# Shaping an antibody interface against a NifU domain

The target, a NIF system FeS cluster assembly NifU C-terminal domain-containing protein from Myxococcia: MQQVIDDVLNPLLQKDASSIELLDVGEDEVVVRVTGRAAFGVGSEYVRSGVIEAALRKVVGDDCTIRIEKAIPKVKRRS

The starting antibody Fv: VH: EVQLVQSGAEVKKPGSSVKVSCKASGGTFSSVLASWVRQAPGQGLEWMGGIIIVFGVTNYAQKFQGRVTITADESTSTAYMELSSLRSEDTAVYYCARGANPDRGFEIWGQGTLVTVSS VL: NFMLTQPHSVSESPGKTVTISCTRSSGNKIGKTIYWYQQRPGSAPTTVIYRGDKRPSGVPDRFSGSIDSSSNSASLTISGLKTEDEADYYCQSIDLLTNIWVFGGGTKLTVL

Modelled complex:
Amino acid sequence: MQQVIDDVLNPLLQKDASSIELLDVGEDEVVVRVTGRAAFGVGSEYVRSGVIEAALRKVVGDDCTIRIEKAIPKVKRRS
Amino acid sequence: EVQLVQSGAEVKKPGSSVKVSCKASGGTFSSVLASWVRQAPGQGLEWMGGIIIVFGVTNYAQKFQGRVTITADESTSTAYMELSSLRSEDTAVYYCARGANPDRGFEIWGQGTLVTVSS
Amino acid sequence: NFMLTQPHSVSESPGKTVTISCTRSSGNKIGKTIYWYQQRPGSAPTTVIYRGDKRPSGVPDRFSGSIDSSSNSASLTISGLKTEDEADYYCQSIDLLTNIWVFGGGTKLTVL
Repeated sequence: MQQVIDDVLNPLLQKDASSIELLDVGEDEVVVRVTGRAAFGVGSEYVRSGVIEAALRKVVGDDCTIRIEKAIPKVKRRS
Repeated sequence: EVQLVQSGAEVKKPGSSVKVSCKASGGTFSSVLASWVRQAPGQGLEWMGGIIIVFGVTNYAQKFQGRVTITADESTSTAYMELSSLRSEDTAVYYCARGANPDRGFEIWGQGTLVTVSS
Repeated sequence: NFMLTQPHSVSESPGKTVTISCTRSSGNKIGKTIYWYQQRPGSAPTTVIYRGDKRPSGVPDRFSGSIDSSSNSASLTISGLKTEDEADYYCQSIDLLTNIWVFGGGTKLTVL
């Protein structure tokens, strides 16, 4: 899990001003935290479901819940 | 319907290398994981390493780190394991195993490849 | 990482029930990420239990798996033993963080 986060997902997300962190890995649930445009930006739901969840599913299979926590944005709330 | 077919038995000298192939045939199988497991005569199963094929991410057991290389060629549905600096203790049957669903672990196994290391 | 310890051998009579244990060494507690493989002489292994207690298609329901968190162990139980069940049985688990797989030492089941 950690190697996919570090070597696959973070390099892709950093190109879109975003990052991902592994918070917990369990047999029935994986919890990650997403920061930046992938959390609250335009099209962010597509990135979370179509890129992040899809990639993690390849590692955890079908019986595991993938929970994506979004870091609280401060930039979006000022505008 | 899907079968994993491994390359044939090999006899090798100490200090040489061996490369074993494992081809998926007989149907469509979208492998996510390919692993290599060996079994010395009269001994148990020993996981050597694996590859998450779509990402090219490899993991190796510490015992084999630096001596084993696992690769995959998606265009031919073939995975490879190369073991270098062979010793007599490396005499074993080498199995490939694959899974399309990580929940199910090692779903399909190859027939095994006997590698004999002798002088 | 961790080790999985199995008894070297077990035996029981046809029609009876046998249980094969698989105990995880120190570290994280044993969980549902436990797999069981059957290997008959001269053959490649086959899966009999995945994810602790689930059977692949074609595996008889007399094969069952369980987890005991208090003893940090998993068990494979075979009821209604048949002579064709005589084989070596391996438990296996994975470190979910690193994706390192570990096999138990194996158990020879003899059906007398």

The site combined helical surface, including target Val4, Val8, Ala55 and Val59, with acidic loops carrying Glu27, Asp28 and Asp63. The heavy chain covered the helices and the Asp63 loop, while the light chain met the target's N-terminus and the stretch from Val25 to Asp28. Numbering runs sequentially along each chain, without an antibody scheme.

Every structure and every shift in binding described here was a computational prediction, unchecked by experiment. Each mutant was built on the running best, initially the starting Fv, and compared with it.

## CDR-H3 and the Asp63 loop

Heavy-chain Asp103Lys reversed the charge of a residue that lay against target Gly61 and the like-charged Asp63, and hydrogen-bonded to the backbone of Asp62 and Asp63. By the model, the mutant was about as likely to bind, and it was not kept. The lysine bonded to the backbone of target Glu27 instead, while heavy-chain Pro102 lost some packing and light-chain Lys32 lost its salt bridge to target Asp28. These losses may have offset any relief from repulsion.

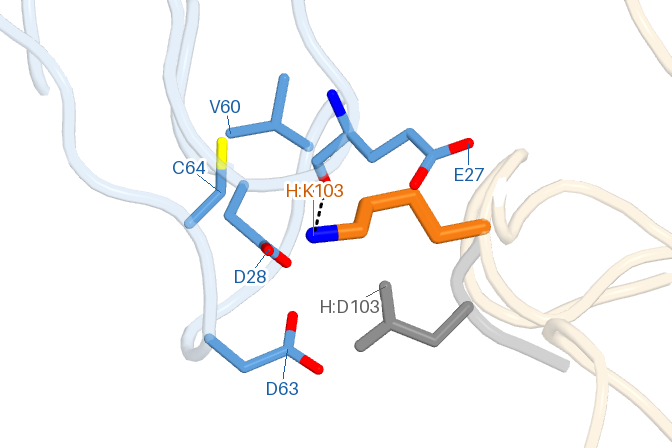
Heavy-chain Asp103Lys, with the old binder overlaid on the new pose, the old side chain gray, the new one orange, and target residues including Glu27, Asp28 and Asp63 blue. Throughout, dashed lines are the polar contacts of just the one model drawn; only those that persist from model to model count as bonds in the text.

Heavy-chain Asp103Ser changed the same aspartate, together with Pro102Val, whose proline rested on target Val59, Val60 and Gly61. The pair was expected to be a far stronger binder and became the running best. Val102 packed against target Val59 and formed a backbone hydrogen bond with it, Ser103 bonded to target Asp63, and heavy-chain Ile52 and Phe55 also reached Val59. Valine has the backbone NH that proline lacks, and serine can donate a hydrogen bond to a carboxylate that aspartate repels. Both changes plausibly helped, but neither was tested alone.

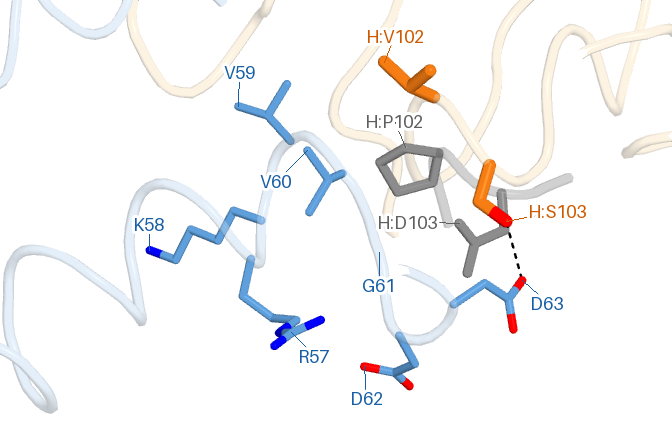
Heavy-chain Pro102Val and Asp103Ser beside target Val59, Val60, Gly61 and Asp63.

## The light chain along Val25 to Glu27

Light-chain Leu96Thr shortened a residue that covered target Val25, Gly26 and Glu27 and shared a backbone hydrogen bond with Met1. The model rated this mutant less likely to bind, so leucine stayed. Threonine only grazed the target, and heavy-chain Ser103 lost its bond to target Asp63. A small polar side chain probably could not fill the leucine's space.

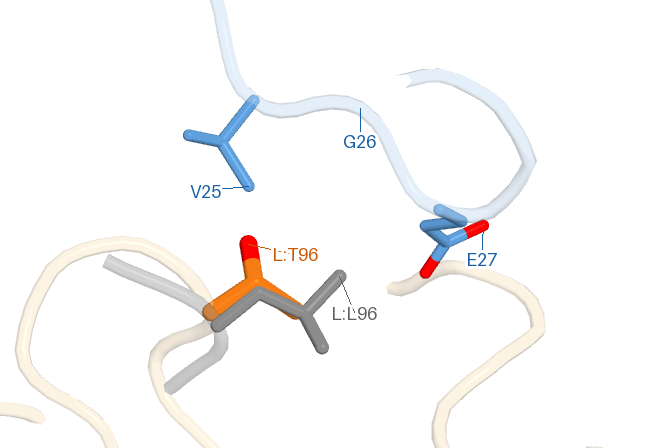
Light-chain Leu96Thr beside target Val25, Gly26 and Glu27.

Light-chain Leu96Lys replaced that leucine alongside heavy-chain Ala100Ser, whose alanine just brushed target Lys58. A much weaker binder was expected, and neither substitution was kept. Ser100 remained peripheral. Lys96 still met target Met1 and Val25 and bonded to the backbone of Gly26 and Glu27, but light-chain Thr33 lost its side-chain contacts with Glu27. A charge in this partly nonpolar spot may have disturbed its neighbors, although the serine could also have contributed.

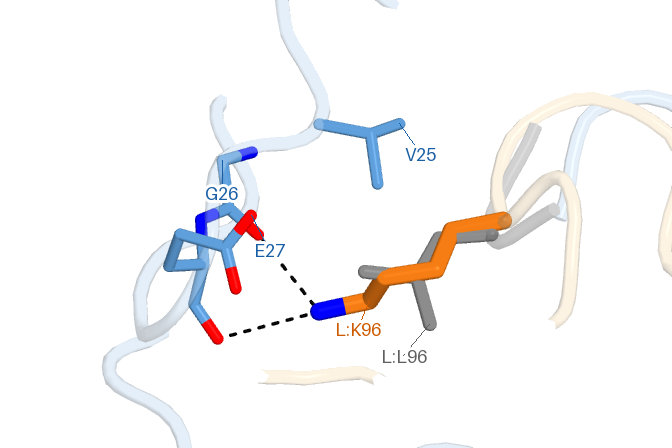
Light-chain Leu96Lys with target Val25, Gly26 and Glu27.

Light-chain Thr33Arg replaced a threonine that packed against target Glu27 and hydrogen-bonded to it. This mutant was more likely to bind, by the model, and became the running best. Arginine lay along Glu27 and bonded to the backbone of target Gly26 and Glu27, while light-chain Leu96 shifted its packing from those residues to target Met1 and Val60. A long, positive hydrogen-bond donor seemed well suited to this acidic loop.

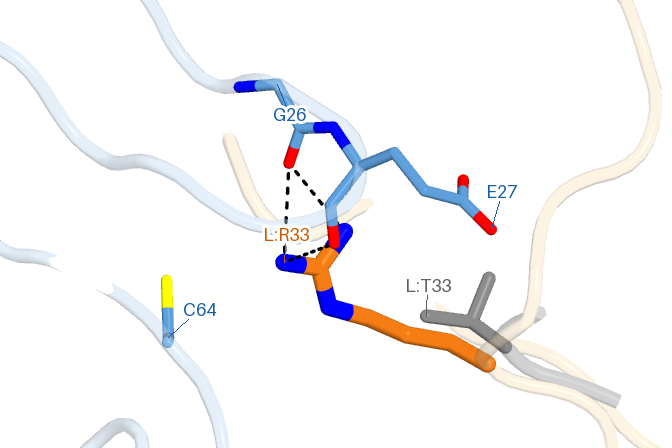
Light-chain Thr33Arg near target Gly26, Glu27 and Cys64.

## The valine-rich surface and its edges

Heavy-chain Ala100Asp and Val102Arg put charges where alanine had skimmed target Lys58 and valine had packed and bonded with Val59. The result was far less likely to bind, by the model, and was set aside. Asp100 made no lasting contact. Arg102 still touched Val59 but lost the backbone bond, and heavy-chain Ile52, Phe55 and Asn101 lost packing on target Val59 or Val60. Charge probably suited this nonpolar patch poorly, though the two effects were not separated.

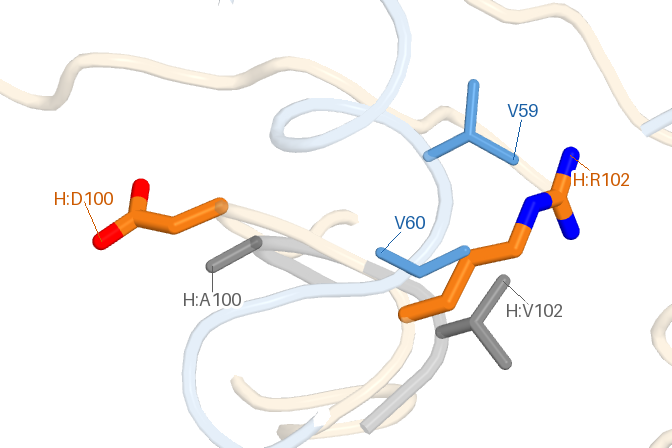
Heavy-chain Ala100Asp and Val102Arg with target Val59 and Val60.

Light-chain Leu96Ile moved a branch in the side chain that now touched target Met1, Val25 and Val60. The mutant was expected to be a weaker binder and was dropped. Isoleucine kept Met1 and Val25 but missed Val60, which also lost its backbone bond to heavy-chain Ser103. Since the two residues are isomers, shape apparently mattered as well as hydrophobicity.

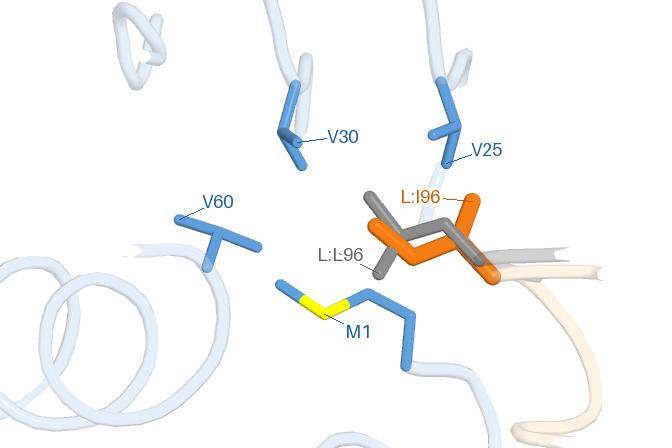
Light-chain Leu96Ile among target Met1, Val25, Val30 and Val60.

Heavy-chain Phe55Gln removed a ring lying across target Val4, Val8, Ala55 and Val59, while light-chain Arg33Glu reversed the charge beside target Gly26 and Glu27. The model judged binding far less likely, and the running best stood. No reliable bound arrangement emerged, so new contacts could not be read. Lost hydrophobic burial and repulsion from Glu27 were both plausible causes.

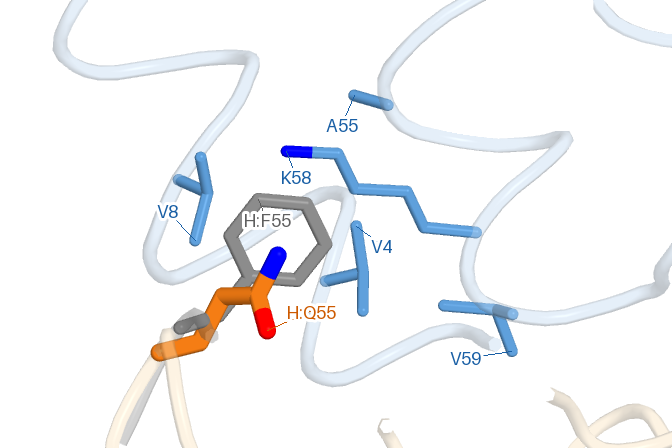
Heavy-chain Phe55Gln with target Val4, Val8, Ala55 and Val59.

Light-chain Gly31Glu added a side chain where glycine had scarcely reached target Glu27. Expected binding was about the same, and glycine was retained. The glutamate packed against Glu27, while light-chain Arg51 lost its salt bridge to target Asp28. This edge position seemed to tolerate even a like charge.

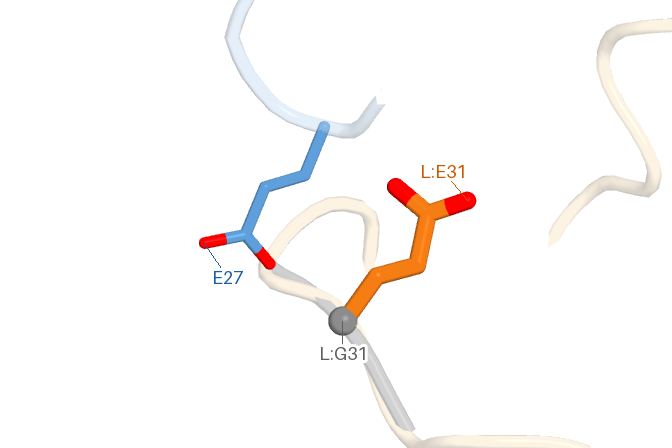
Light-chain Gly31Glu beside target Glu27.

Light-chain Leu96Tyr placed an aromatic ring where leucine met target Met1, Val25 and Val60. This was expected to be a much weaker binder and was discarded. Tyrosine kept only the Val25 packing and lost the backbone bond to Met1. Heavy-chain Ser103 lost its bonds to target Val60 and Asp63, and light-chain Arg51 its salt bridge to Asp63. The ring was probably too bulky, unsettling both chains.

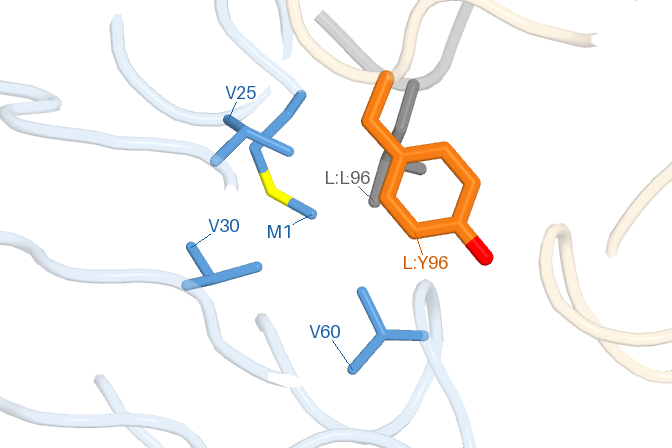
Light-chain Leu96Tyr among target Met1, Val25, Val30 and Val60.

Next door, light-chain Leu97Ile altered a residue whose backbone bonded to that of target Met1 and Gln2. The model found little difference in the likelihood of binding, and the running best was unchanged. Isoleucine preserved those bonds and added packing against target Leu22 and Val25, suggesting that this position worked mainly through its backbone.

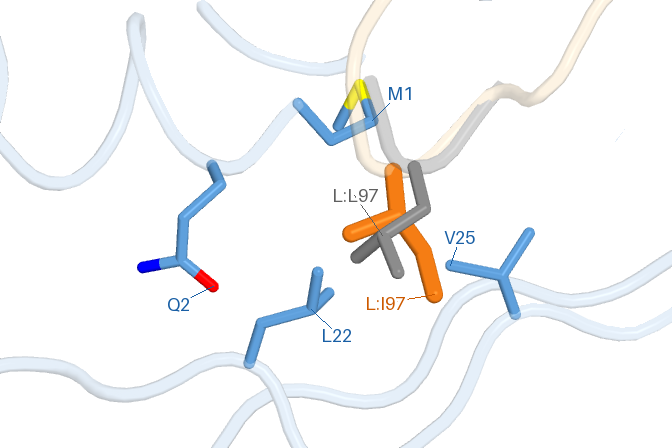
Light-chain Leu97Ile with target Met1, Gln2, Leu22 and Val25.

## Around the acidic loops

Heavy-chain Asn101Arg changed a residue resting on target Val60 and Gly61. It came with light-chain Arg51Gly, at an arginine that formed salt bridges with target Asp28 and Asp63 and bonded to the backbone of Glu27 and Asp63. By the model, the mutant was far less likely to bind, and it was not kept. Arg101 retained only Gly61, Gly51 had no stable contact, and heavy-chain Ser103 lost its bond to Asp63. Removing a positive link between the acidic loops was a likely cost, though Arg101 may have added to it.

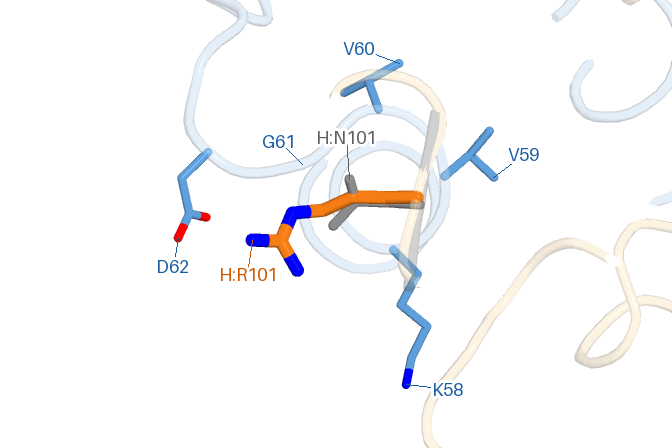
Heavy-chain Asn101Arg beside target Val59, Val60 and Gly61.

Heavy-chain Phe55Pro and Ser103Ala replaced the ring on the target's helices and the serine bonded to target Val60 and Asp63. The expectation was a weaker binder, so neither went forward. Proline reached only target Val8, and alanine kept the Val60 backbone bond but had no hydroxyl for Asp63. Either loss could have explained the decline.

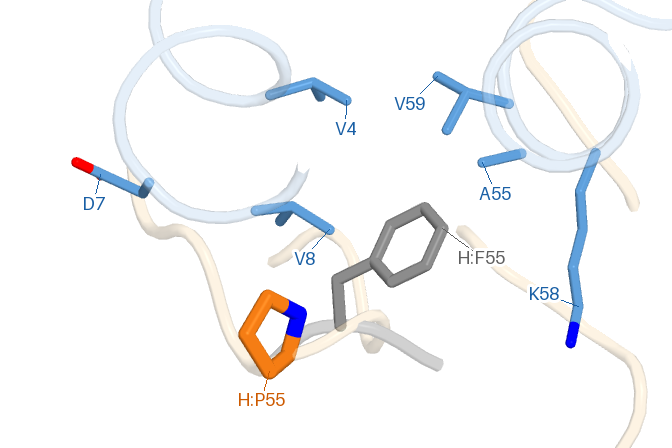
Heavy-chain Phe55Pro with target Val4, Val8, Ala55 and Val59.

Heavy-chain Ser103Thr added a methyl group to that serine, while light-chain Gly31Asn replaced the glycine at the fringe of target Glu27. The mutant was less likely to bind, by the model, and was set aside. Asn31 packed against Glu27. Thr103 packed and bonded with target Val60, but target Asp63 lost both its hydrogen bond to this position and its salt bridge to light-chain Arg51. Since light-chain position 31 had tolerated glutamate, threonine was the likelier cause, though it was not isolated.

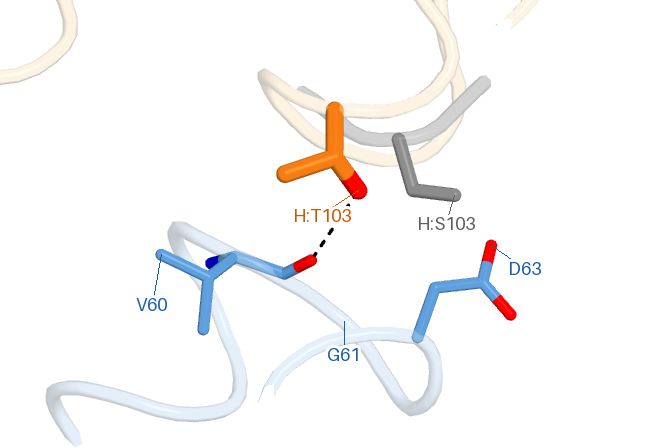
Heavy-chain Ser103Thr beside target Val60, Gly61 and Asp63.

Light-chain Lys32Tyr replaced a lysine that formed a salt bridge with target Asp28 and bonded through its backbone to Glu27. The mutant was expected to bind about equally well, and lysine stayed. Tyrosine kept the backbone bond without the salt bridge, and heavy-chain Asn59 gained a hydrogen bond to target Gln3. The bridge was apparently dispensable, or its loss was compensated.

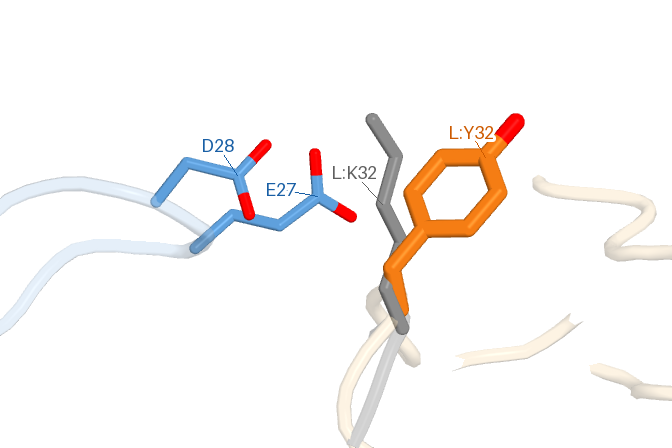
Light-chain Lys32Tyr beside target Glu27 and Asp28.

## The base of CDR-H3 and the loops facing the helices

Heavy-chain Phe106Ala trimmed a residue with no persistent target contact. Binding became less likely, by the model, so phenylalanine was retained. Alanine also stayed clear of the target, but heavy-chain Ser103 lost its backbone bond to target Val60. The ring may have supported CDR-H3 from within the antibody.

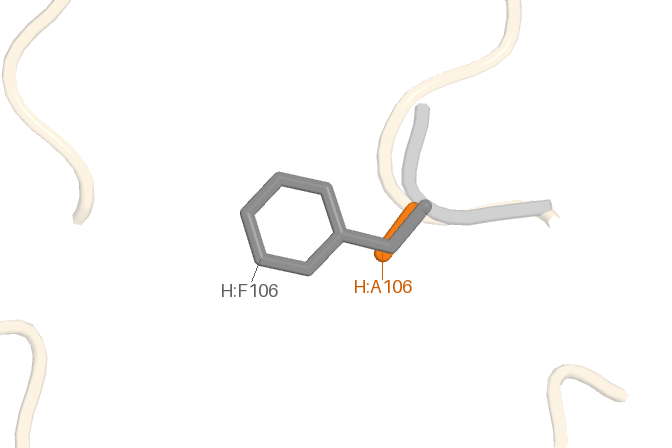
Heavy-chain Phe106Ala, with no target residue near enough to draw.

Heavy-chain Val57Ile enlarged a side chain resting on target Gln3. A comparable binder was expected, and the substitution was not carried forward. Isoleucine reached target Val4 and Val8 as well, while light-chain Arg51 lost its bond to the target Glu27 backbone. Added packing did not automatically improve the prediction.

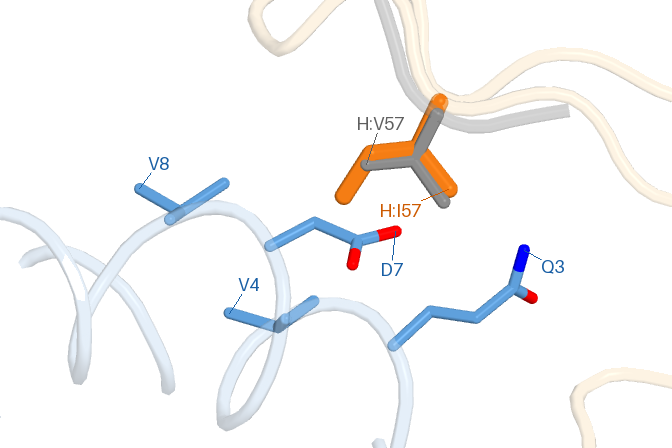
Heavy-chain Val57Ile with target Gln3, Val4 and Val8.

Heavy-chain Asn59Gln lengthened a residue in faint contact with target Gln3, and light-chain Asn99Leu replaced one hydrogen-bonded to the backbone of target Met1. This mutant was expected to be a stronger binder and became the running best. Gln59 still only brushed Gln3, whereas Leu99 traded the hydrogen bond for packing against target Val59. Light-chain Arg51 lost its bond to the target Glu27 backbone. Better nonpolar cover of Val59 was the most plausible gain, although neither substitution was tested alone.

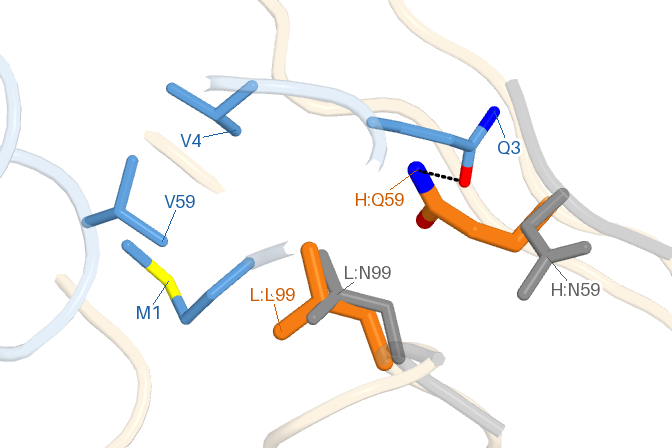
Heavy-chain Asn59Gln and light-chain Asn99Leu with target Met1, Gln3, Val4 and Val59.

## The whole interface

The best design overall carried heavy-chain Asn59Gln, Pro102Val and Asp103Ser with light-chain Thr33Arg and Asn99Leu. Its interface was modelled with confidence, and it was expected to be a far stronger binder than the starting Fv.

Its sequence: VH: EVQLVQSGAEVKKPGSSVKVSCKASGGTFSSVLASWVRQAPGQGLEWMGGIIIVFGVTQYAQKFQGRVTITADESTSTAYMELSSLRSEDTAVYYCARGANVSRGFEIWGQGTLVTVSS VL: NFMLTQPHSVSESPGKTVTISCTRSSGNKIGKRIYWYQQRPGSAPTTVIYRGDKRPSGVPDRFSGSIDSSSNSASLTISGLKTEDEADYYCQSIDLLTLIWVFGGGTKLTVL

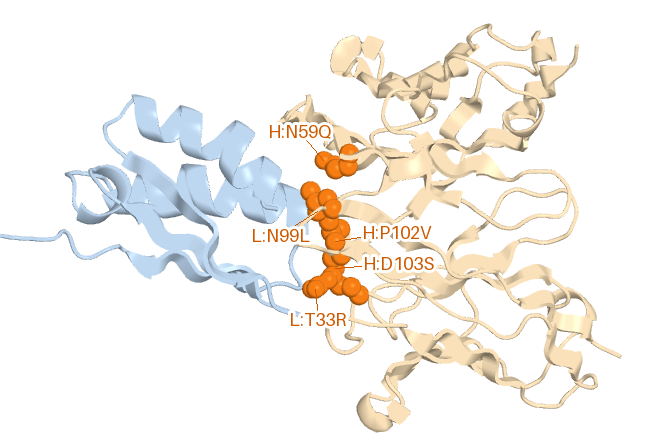
The final complex, with the target pale blue, the binder pale orange, and side chains that differ from the start as orange spheres.

On the target's helices, the predictions favored nonpolar cover centered on Val59, supplied by heavy-chain Ile52, Phe55 and Val102 and light-chain Leu99. They also favored a CDR-H3 backbone able to hydrogen-bond to target Val59 and Val60, probably braced by heavy-chain Phe106. At light-chain position 96, leucine outranked smaller, differently branched and aromatic replacements, and its backbone joined that of Leu97 in holding the target's N-terminus.

At the acidic loops, the predictions favored arginine at light-chain positions 33 and 51 and a small hydrogen-bond donor, serine, at heavy-chain position 103. Light-chain positions 31, 32 and 97 and heavy-chain position 57 tolerated the single substitutions tried, without benefit. The changes to avoid, inferred largely from paired substitutions, were adding charge against the valine patch, removing the ring of heavy-chain Phe55, losing either arginine, and depriving target Asp63 of its partners.